# Side-chain requirements for a minibinder against a GntR family regulator

A binder to this site on a GntR family transcriptional regulator from Micrococcales faces a mixed chemical surface. The site is almost entirely helical, and its methionine, valine, leucine and alanine residues lie among polar and charged groups. A partner must cover the nonpolar surface without stripping water from charges it cannot compensate.

The target sequence is: MERVKRLPAITPESTGSAEIADKVRELILTGHFTPGEQVNEVHLASQLNLSRTPLREALQRLSQEGLLTGKRNRGLFMIELTKDDVGEIYRTRELLELTAAETITSRSAKRRQEVSARLVKIAMLLPEATAARDWASICRLDLRFHTKLVAEAGNSRLFRAYTTLAAESLICMRDLEGSYPTPGAWRDDHLAIAGMIASGSMDEVRSVLRKHLSAP

The starting design, a minibinder of 93 residues, is: SKEEELAKSVKGFVNGFKIFLENSPEDHSETIQKLIELKDKLAKIIIKAGGNAEKAIEEARKLIEKMFAGVDEKIRSALISAVVNKIKGFYAQ

Predicted structure:
Amino acid sequence: MERVKRLPAITPESTGSAEIADKVRELILTGHFTPGEQVNEVHLASQLNLSRTPLREALQRLSQEGLLTGKRNRGLFMIELTKDDVGEIYRTRELLELTAAETITSRSAKRRQEVSARLVKIAMLLPEATAARDWASICRLDLRFHTKLVAEAGNSRLFRAYTTLAAESLICMRDLEGSYPTPGAWRDDHLAIAGMIASGSMDEVRSVLRKHLSAP
Amino acid sequence: SKEEELAKSVKGFVNGFKIFLENSPEDHSETIQKLIELKDKLAKIIIKAGGNAEKAIEEARKLIEKMFAGVDEKIRSALISAVVNKIKGFYAQ
Repeated sequence: MERVKRLPAITPESTGSAEIADKVRELILTGHFTPGEQVNEVHLASQLNLSRTPLREALQRLSQEGLLTGKRNRGLFMIELTKDDVGEIYRTRELLELTAAETITSRSAKRRQEVSARLVKIAMLLPEATAARDWASICRLDLRFHTKLVAEAGNSRLFRAYTTLAAESLICMRDLEGSYPTPGAWRDDHLAIAGMIASGSMDEVRSVLRKHLSAP
Repeated sequence: SKEEELAKSVKGFVNGFKIFLENSPEDHSETIQKLIELKDKLAKIIIKAGGNAEKAIEEARKLIEKMFAGVDEKIRSALISAVVNKIKGFYAQ
């Protein structure tokens, strides 16, 4: 009998647990959970009319994203960001976003303009969400713009590092409601960033982006 | 200087708005040419105002109303509002 080392089959990721994670993430972003609240898996499964196994997988995804944290012998808790945590997140975003912007601004004028065109499409979605005072949509569109900026650098390691901050960035922005400038001014920052990228003015991009990403 | 920083930010915004119109299915060729000219004129207004936000806003509004008189009212109004909000937001800090 031939001895063959066999690896266990690897099952593709279930779309059910991904969809549940998306729904729970939305509930977190819209304030349905108290920061630092303990997650009771059985209770939450009952409230959402879900079976426990796909919910457990979804909660593990959210924990890997940084929205939930494990405490020794006490289970899972909703994240609670200190002022120092917010500062670290924004300084790290600044580093990664400036690195991406520098890569893009060193390209030919045609390539910079192509990137800028894709960024302005996202930026121009903000006026409607701002007029509706839909803070959750504003936060998602803001992150979508900055995530796209990083993606456009074409560095998959930079992008992967940036996406580990995505969930925490949304929490930071949710907690900063009321601290943002007027809706029009905030929309205009994104168009300014995109326009400066097109022009290749890295010193100007650095200045506006740093100011835009400064935490209160 | 603060006025130079604001002028650069406003020029960046105008350029971003121009790129948005360039990628619109509608023909905005005349408006796009006006936006190219507007950038430097707004920068001069901001620097000349020397930190006086109300003066910068009034001069910028007058310039845009004059230059964009023949342009769709929605575009002209959005441009004025955006430039005014940019100047206000900068000096409110």

All structures and binding outcomes here are computed predictions, and none comes from experiment. Each variant is made from, and compared with, the incumbent, the best design up to that point. Residues numbered above 100 belong to the target, and the rest to the binder.

## Helices 1 and 4 against the target's helical face

The first variant is I19M+F90A. In the starting design, I19 of helix 1 rests against target S116 and A117, while F90 of helix 4 only grazes K211. Computed scoring places the variant far below the incumbent, and no reliable binding pose emerges. Flexible methionine may fit less well than branched isoleucine, or losing the phenyl ring may unsettle the binder's own fold; the two effects cannot be separated.

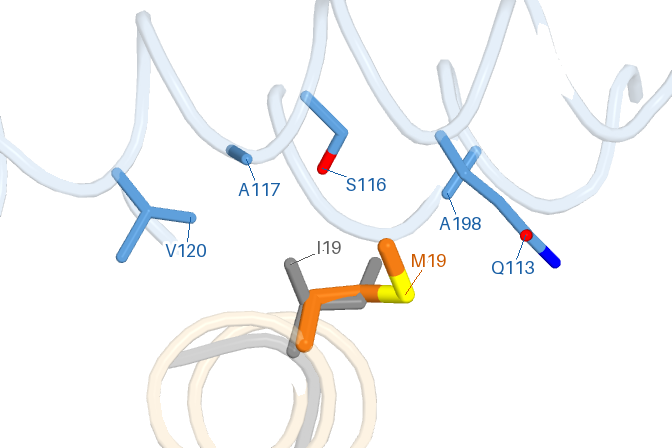
I19M is shown near target Q113, S116, A117, V120 and A198, with the old side chain gray, the new one orange and target residues blue. Each close-up shows one of several predicted models, with close polar atoms joined by dashes; the discussion ignores those that don't recur across predictions.

G12L replaces a helix 1 glycine that lightly brushes target L191, A192, G195 and M196. With this mutation applied, predicted binding is greatly reduced. The complex cannot be modelled with confidence, probably because the helices approach too closely here to admit leucine.

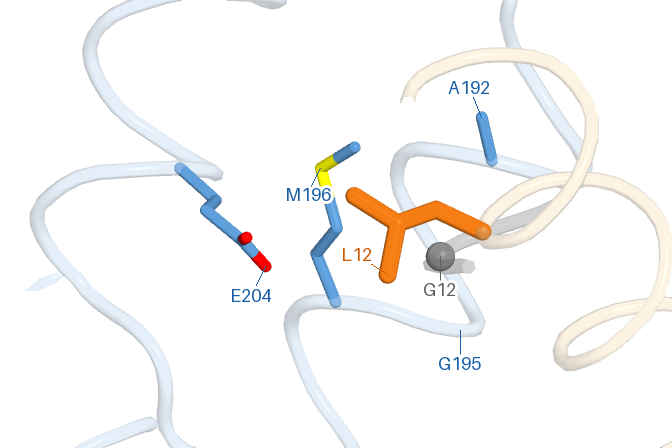
G12L is shown with target A192, G195, M196 and E204.

F20L+K86T alters both the helix 1 ring lying on target V120 and M124 and the helix 4 lysine that forms a salt bridge with D189. The modelled grip on the target loosens sharply, and no dependable pose remains. Reduced nonpolar coverage, the missing charge, or both could be responsible.

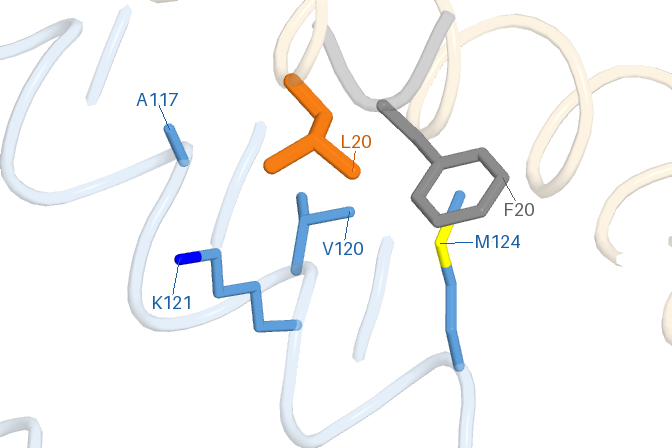
F20L is shown with target A117, V120, K121 and M124.

S9E changes a helix 1 serine in marginal contact with target A192, M196 and V208. The variant's affinity is estimated to be higher than the incumbent's, and S9E is carried forward. E9 forms salt bridges with R187 and K211 and packs against M196 and V208, while binder F17 gains contact with L191. The longer, charged side chain apparently gains enough to outweigh two new like-charge approaches, E9 to target D189 and K86 to target R187.

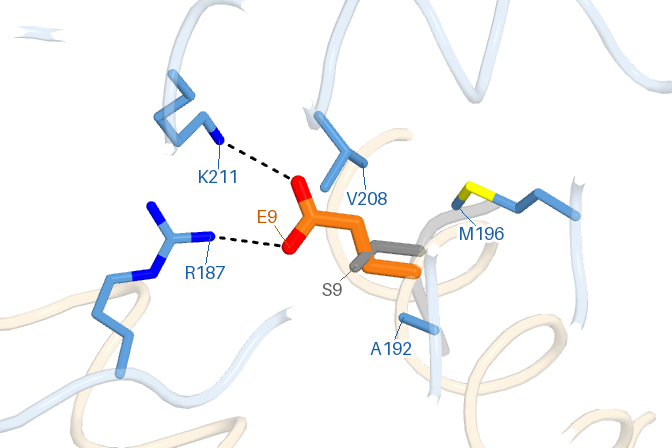
S9E is shown with target R187, A192, M196, V208 and K211.

## The surface around target M124 and Q113

F17I replaces a helix 1 phenylalanine that touches both target M124 and L191. Here, predicted binding gets much worse, and the binder has no convincing placement. Isoleucine is also hydrophobic, so the reach and flat shape of the ring are probably what it fails to supply.

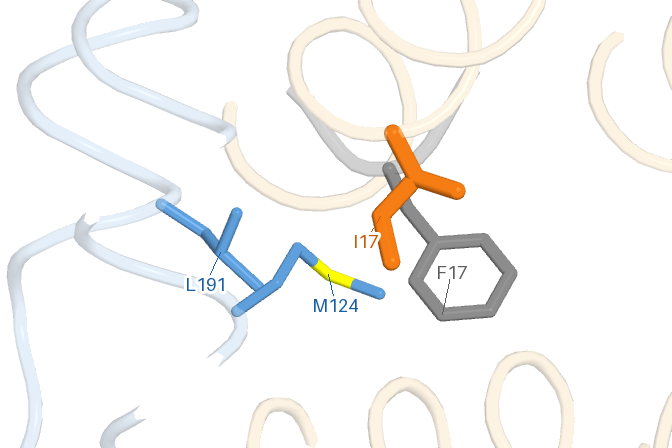
F17I is shown with target M124 and L191.

F20Y adds a hydroxyl to the ring covering target V120 and M124. The mutation is predicted to render the binder more potent, and this variant becomes the incumbent. Y20 keeps the same two partners, so the contacts do not explain the gain.

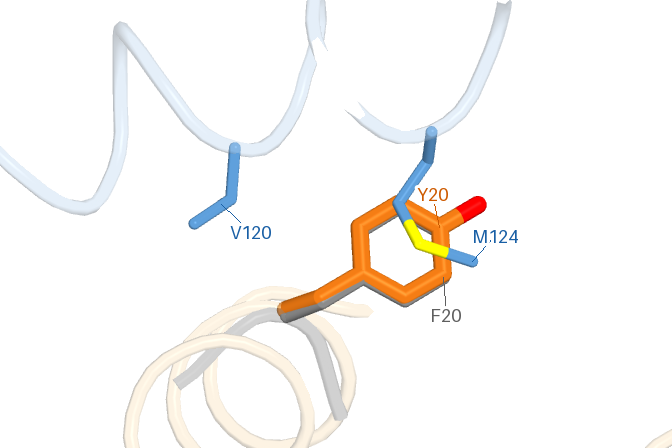
F20Y is shown with target V120 and M124.

E22Q neutralizes a helix 1 glutamate that is hydrogen-bonded to target Q113. Computed scoring puts it about level with the incumbent, which is retained. Q22 preserves the hydrogen bond, suggesting that the negative charge is dispensable.

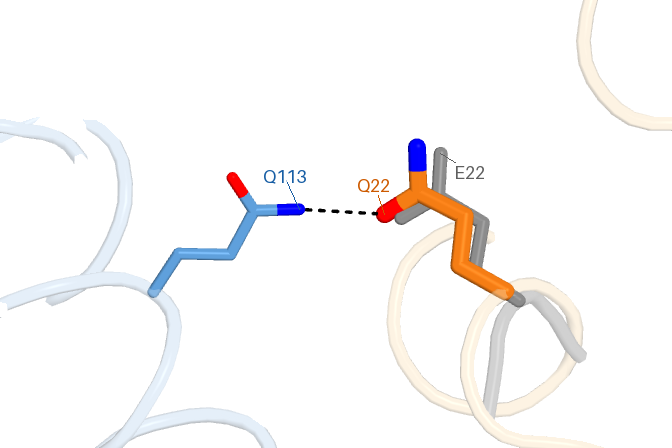
E22Q is shown with target Q113.

Y20M exchanges the ring on target V120 and M124 for a flexible thioether chain. With this change, binding is expected to fall steeply, and no trustworthy pose is found. Since phenylalanine and tyrosine both serve, the patch seems to favor a broad aromatic face. The earlier leucine variant agrees, although it carries a second mutation.

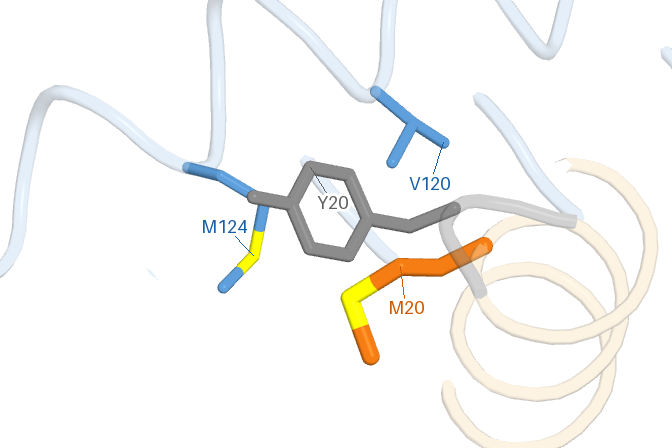
Y20M is shown with target V120 and M124.

E22L puts a nonpolar side chain in place of the glutamate bonded to target Q113. The predicted grip loosens greatly. L22 makes no persistent target contact, although binder A92 now meets A185. Given that glutamine is tolerated, the lost hydrogen bond is the likely cause.

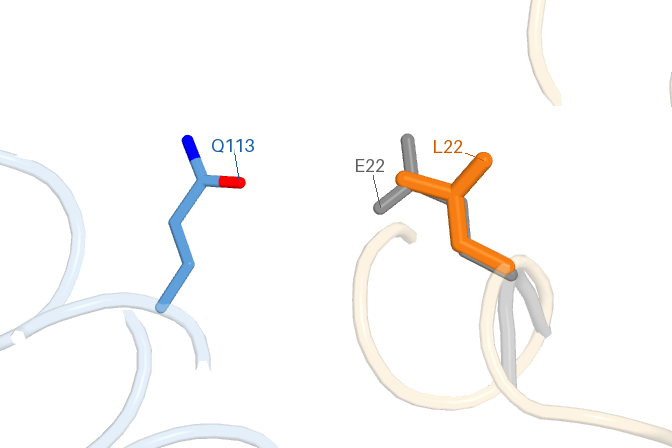
E22L is shown with target Q113.

## The surface from target D188 to K211

K8E reverses the charge of a helix 1 lysine lying against target E204. The variant's affinity is estimated to be far lower than the incumbent's. E8 still contacts E204, so the penalty plausibly comes from setting one acidic side chain beside another.

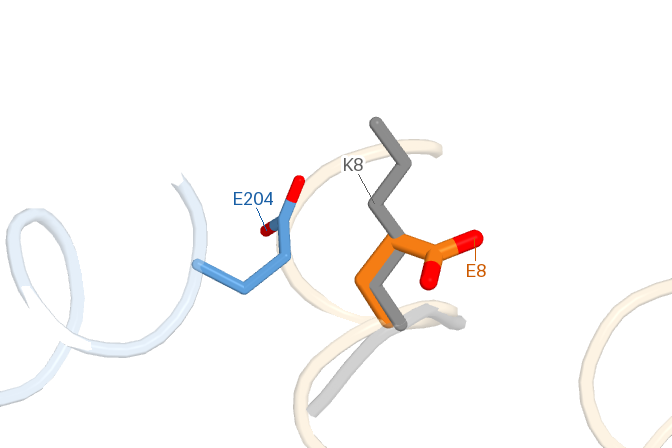
K8E is shown with target E204.

F13L+A82L shrinks a helix 1 residue that contacts target L191 and A192, and enlarges a helix 4 alanine with no consistent target partner. With this pair, computed binding gets better, and both mutations pass into the incumbent. L13 retains only A192, while L82 reaches M124 and L191. New hydrophobic packing from helix 4 is a reasonable explanation, but neither mutation is tested alone, so the credit belongs to the pair.

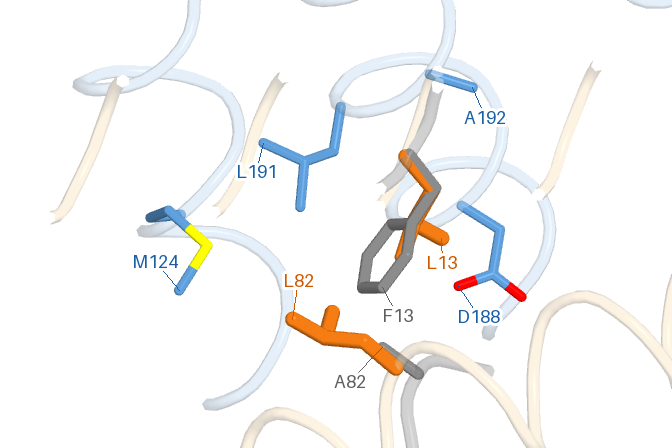
F13L+A82L is shown with target M124, D188, L191 and A192.

N15Q lengthens a helix 1 asparagine that sits against target G195 and hydrogen-bonds to its backbone. The mutation is predicted to leave the binder about equally potent, and it is not adopted. Q15 keeps the packing without the hydrogen bond, and binder L13 picks up L191. Either the bond contributes little or the added packing offsets its loss.

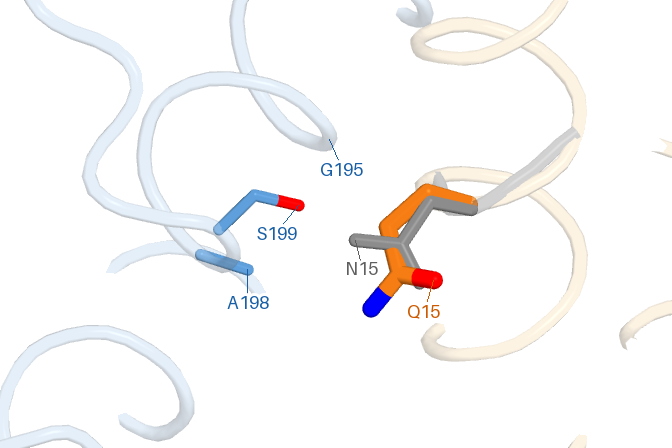
N15Q is shown with target G195, A198 and S199.

K86Y replaces the helix 4 lysine paired with target D189. The calculation ranks this variant far below the incumbent and yields no well-defined complex. Tyrosine cannot form the salt bridge, which suggests that this ion pair matters and that its loss may also contribute to the F20L+K86T result.

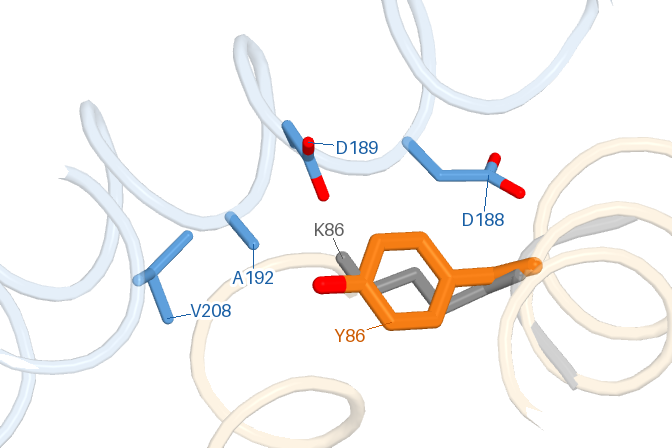
K86Y is overlaid on the incumbent's pose, with target D188, D189, A192 and V208.

K8Y+N85E changes the lysine beside target E204 together with a helix 4 asparagine that has no stable target contact. With both applied, modelled binding is reduced. Y8 lies against E204 and S207, E85 skims T182 and D188, and binder L13 and F90 gain packing with L191 and K211, respectively. However, E9 loses its M196 contact and K211 salt bridge, and F17 loses M124. These losses, the removal of a positive charge near E204, or the new acid near D188 could explain the decline, and neither mutation can be singled out.

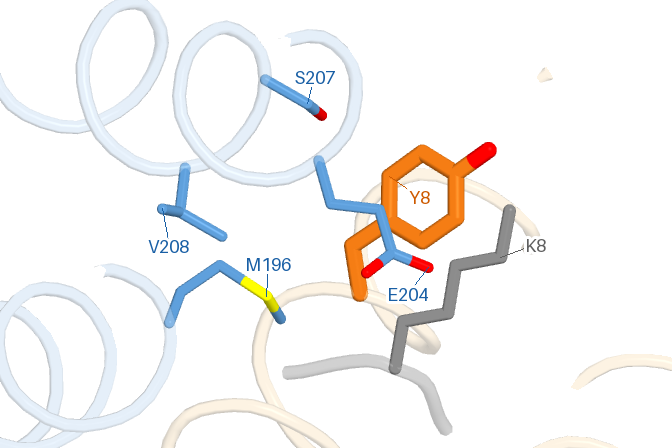
K8Y is shown with target M196, E204, S207 and V208.

L13V shortens the leucine resting on target A192. The predicted grip neither tightens nor loosens appreciably, and leucine stays. V13 still reaches A192, so a modest aliphatic group appears sufficient in this background.

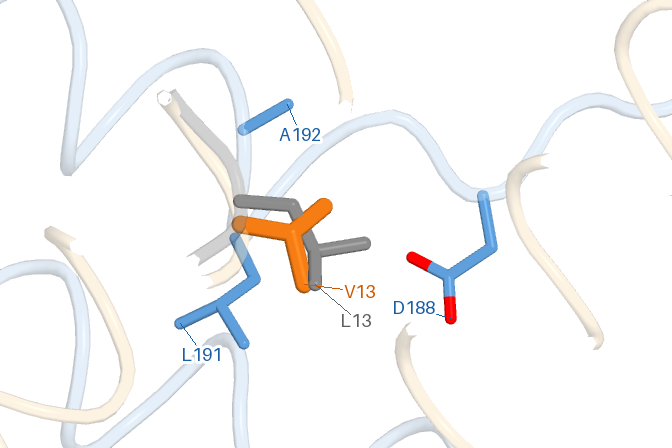
L13V is shown with target D188, L191 and A192.

N15S trims the asparagine that contacts target G195 and bonds to its backbone. Affinity is estimated to be close to that of the incumbent, which remains in place. As with glutamine, packing on G195 survives, the hydrogen bond disappears, and binder L13 gains L191. The two substitutions together suggest that this bond is not essential.

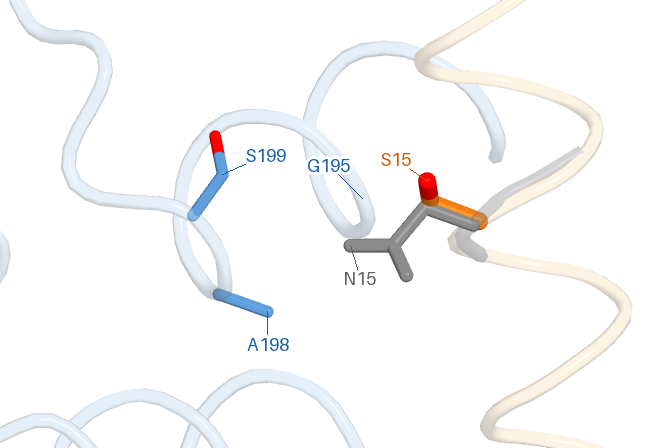
N15S is shown with target G195, A198 and S199.

## The interface as a whole

The highest-ranked design is S9E+F13L+F20Y+A82L, which has a confidently modelled interface and is predicted to bind far better than the starting design.

Its sequence is: SKEEELAKEVKGLVNGFKIYLENSPEDHSETIQKLIELKDKLAKIIIKAGGNAEKAIEEARKLIEKMFAGVDEKIRSALISLVVNKIKGFYAQ

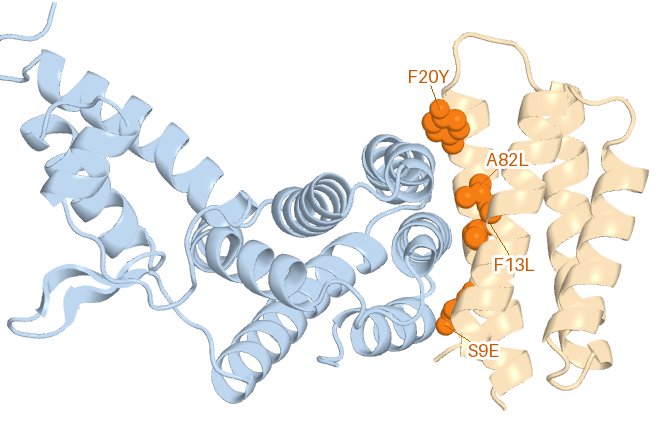
The final complex is shown with the target pale blue, the binder pale orange and the side chains that differ from the start as orange spheres.

The predictions favor an interface carried mainly by binder helix 1, with support from helix 4. Over target V120 and M124, they favor aromatic rings: phenylalanine at binder position 17, and tyrosine ahead of phenylalanine at 20. Leucine at 82, covering M124 and L191, is favored in combination with leucine or valine at 13. Glycine suits the close approach at 12. Isoleucine remains at 19, against S116 and A117, although its individual contribution is unresolved.

Among polar positions, the predictions favor lysine at 8 beside target E204, lysine at 86 opposite D189, and glutamate at 9, which shares target K211 with binder E5 in the final model. Position 22 calls for a hydrogen-bonding partner for Q113, either glutamate or glutamine, whereas 15 accepts asparagine, glutamine or serine. The changes to avoid, on this computed evidence, are bulk at 12, nonaromatic replacements at 17 or 20, a nonpolar residue at 22, an acid at 8, and loss of the positive charge at 86.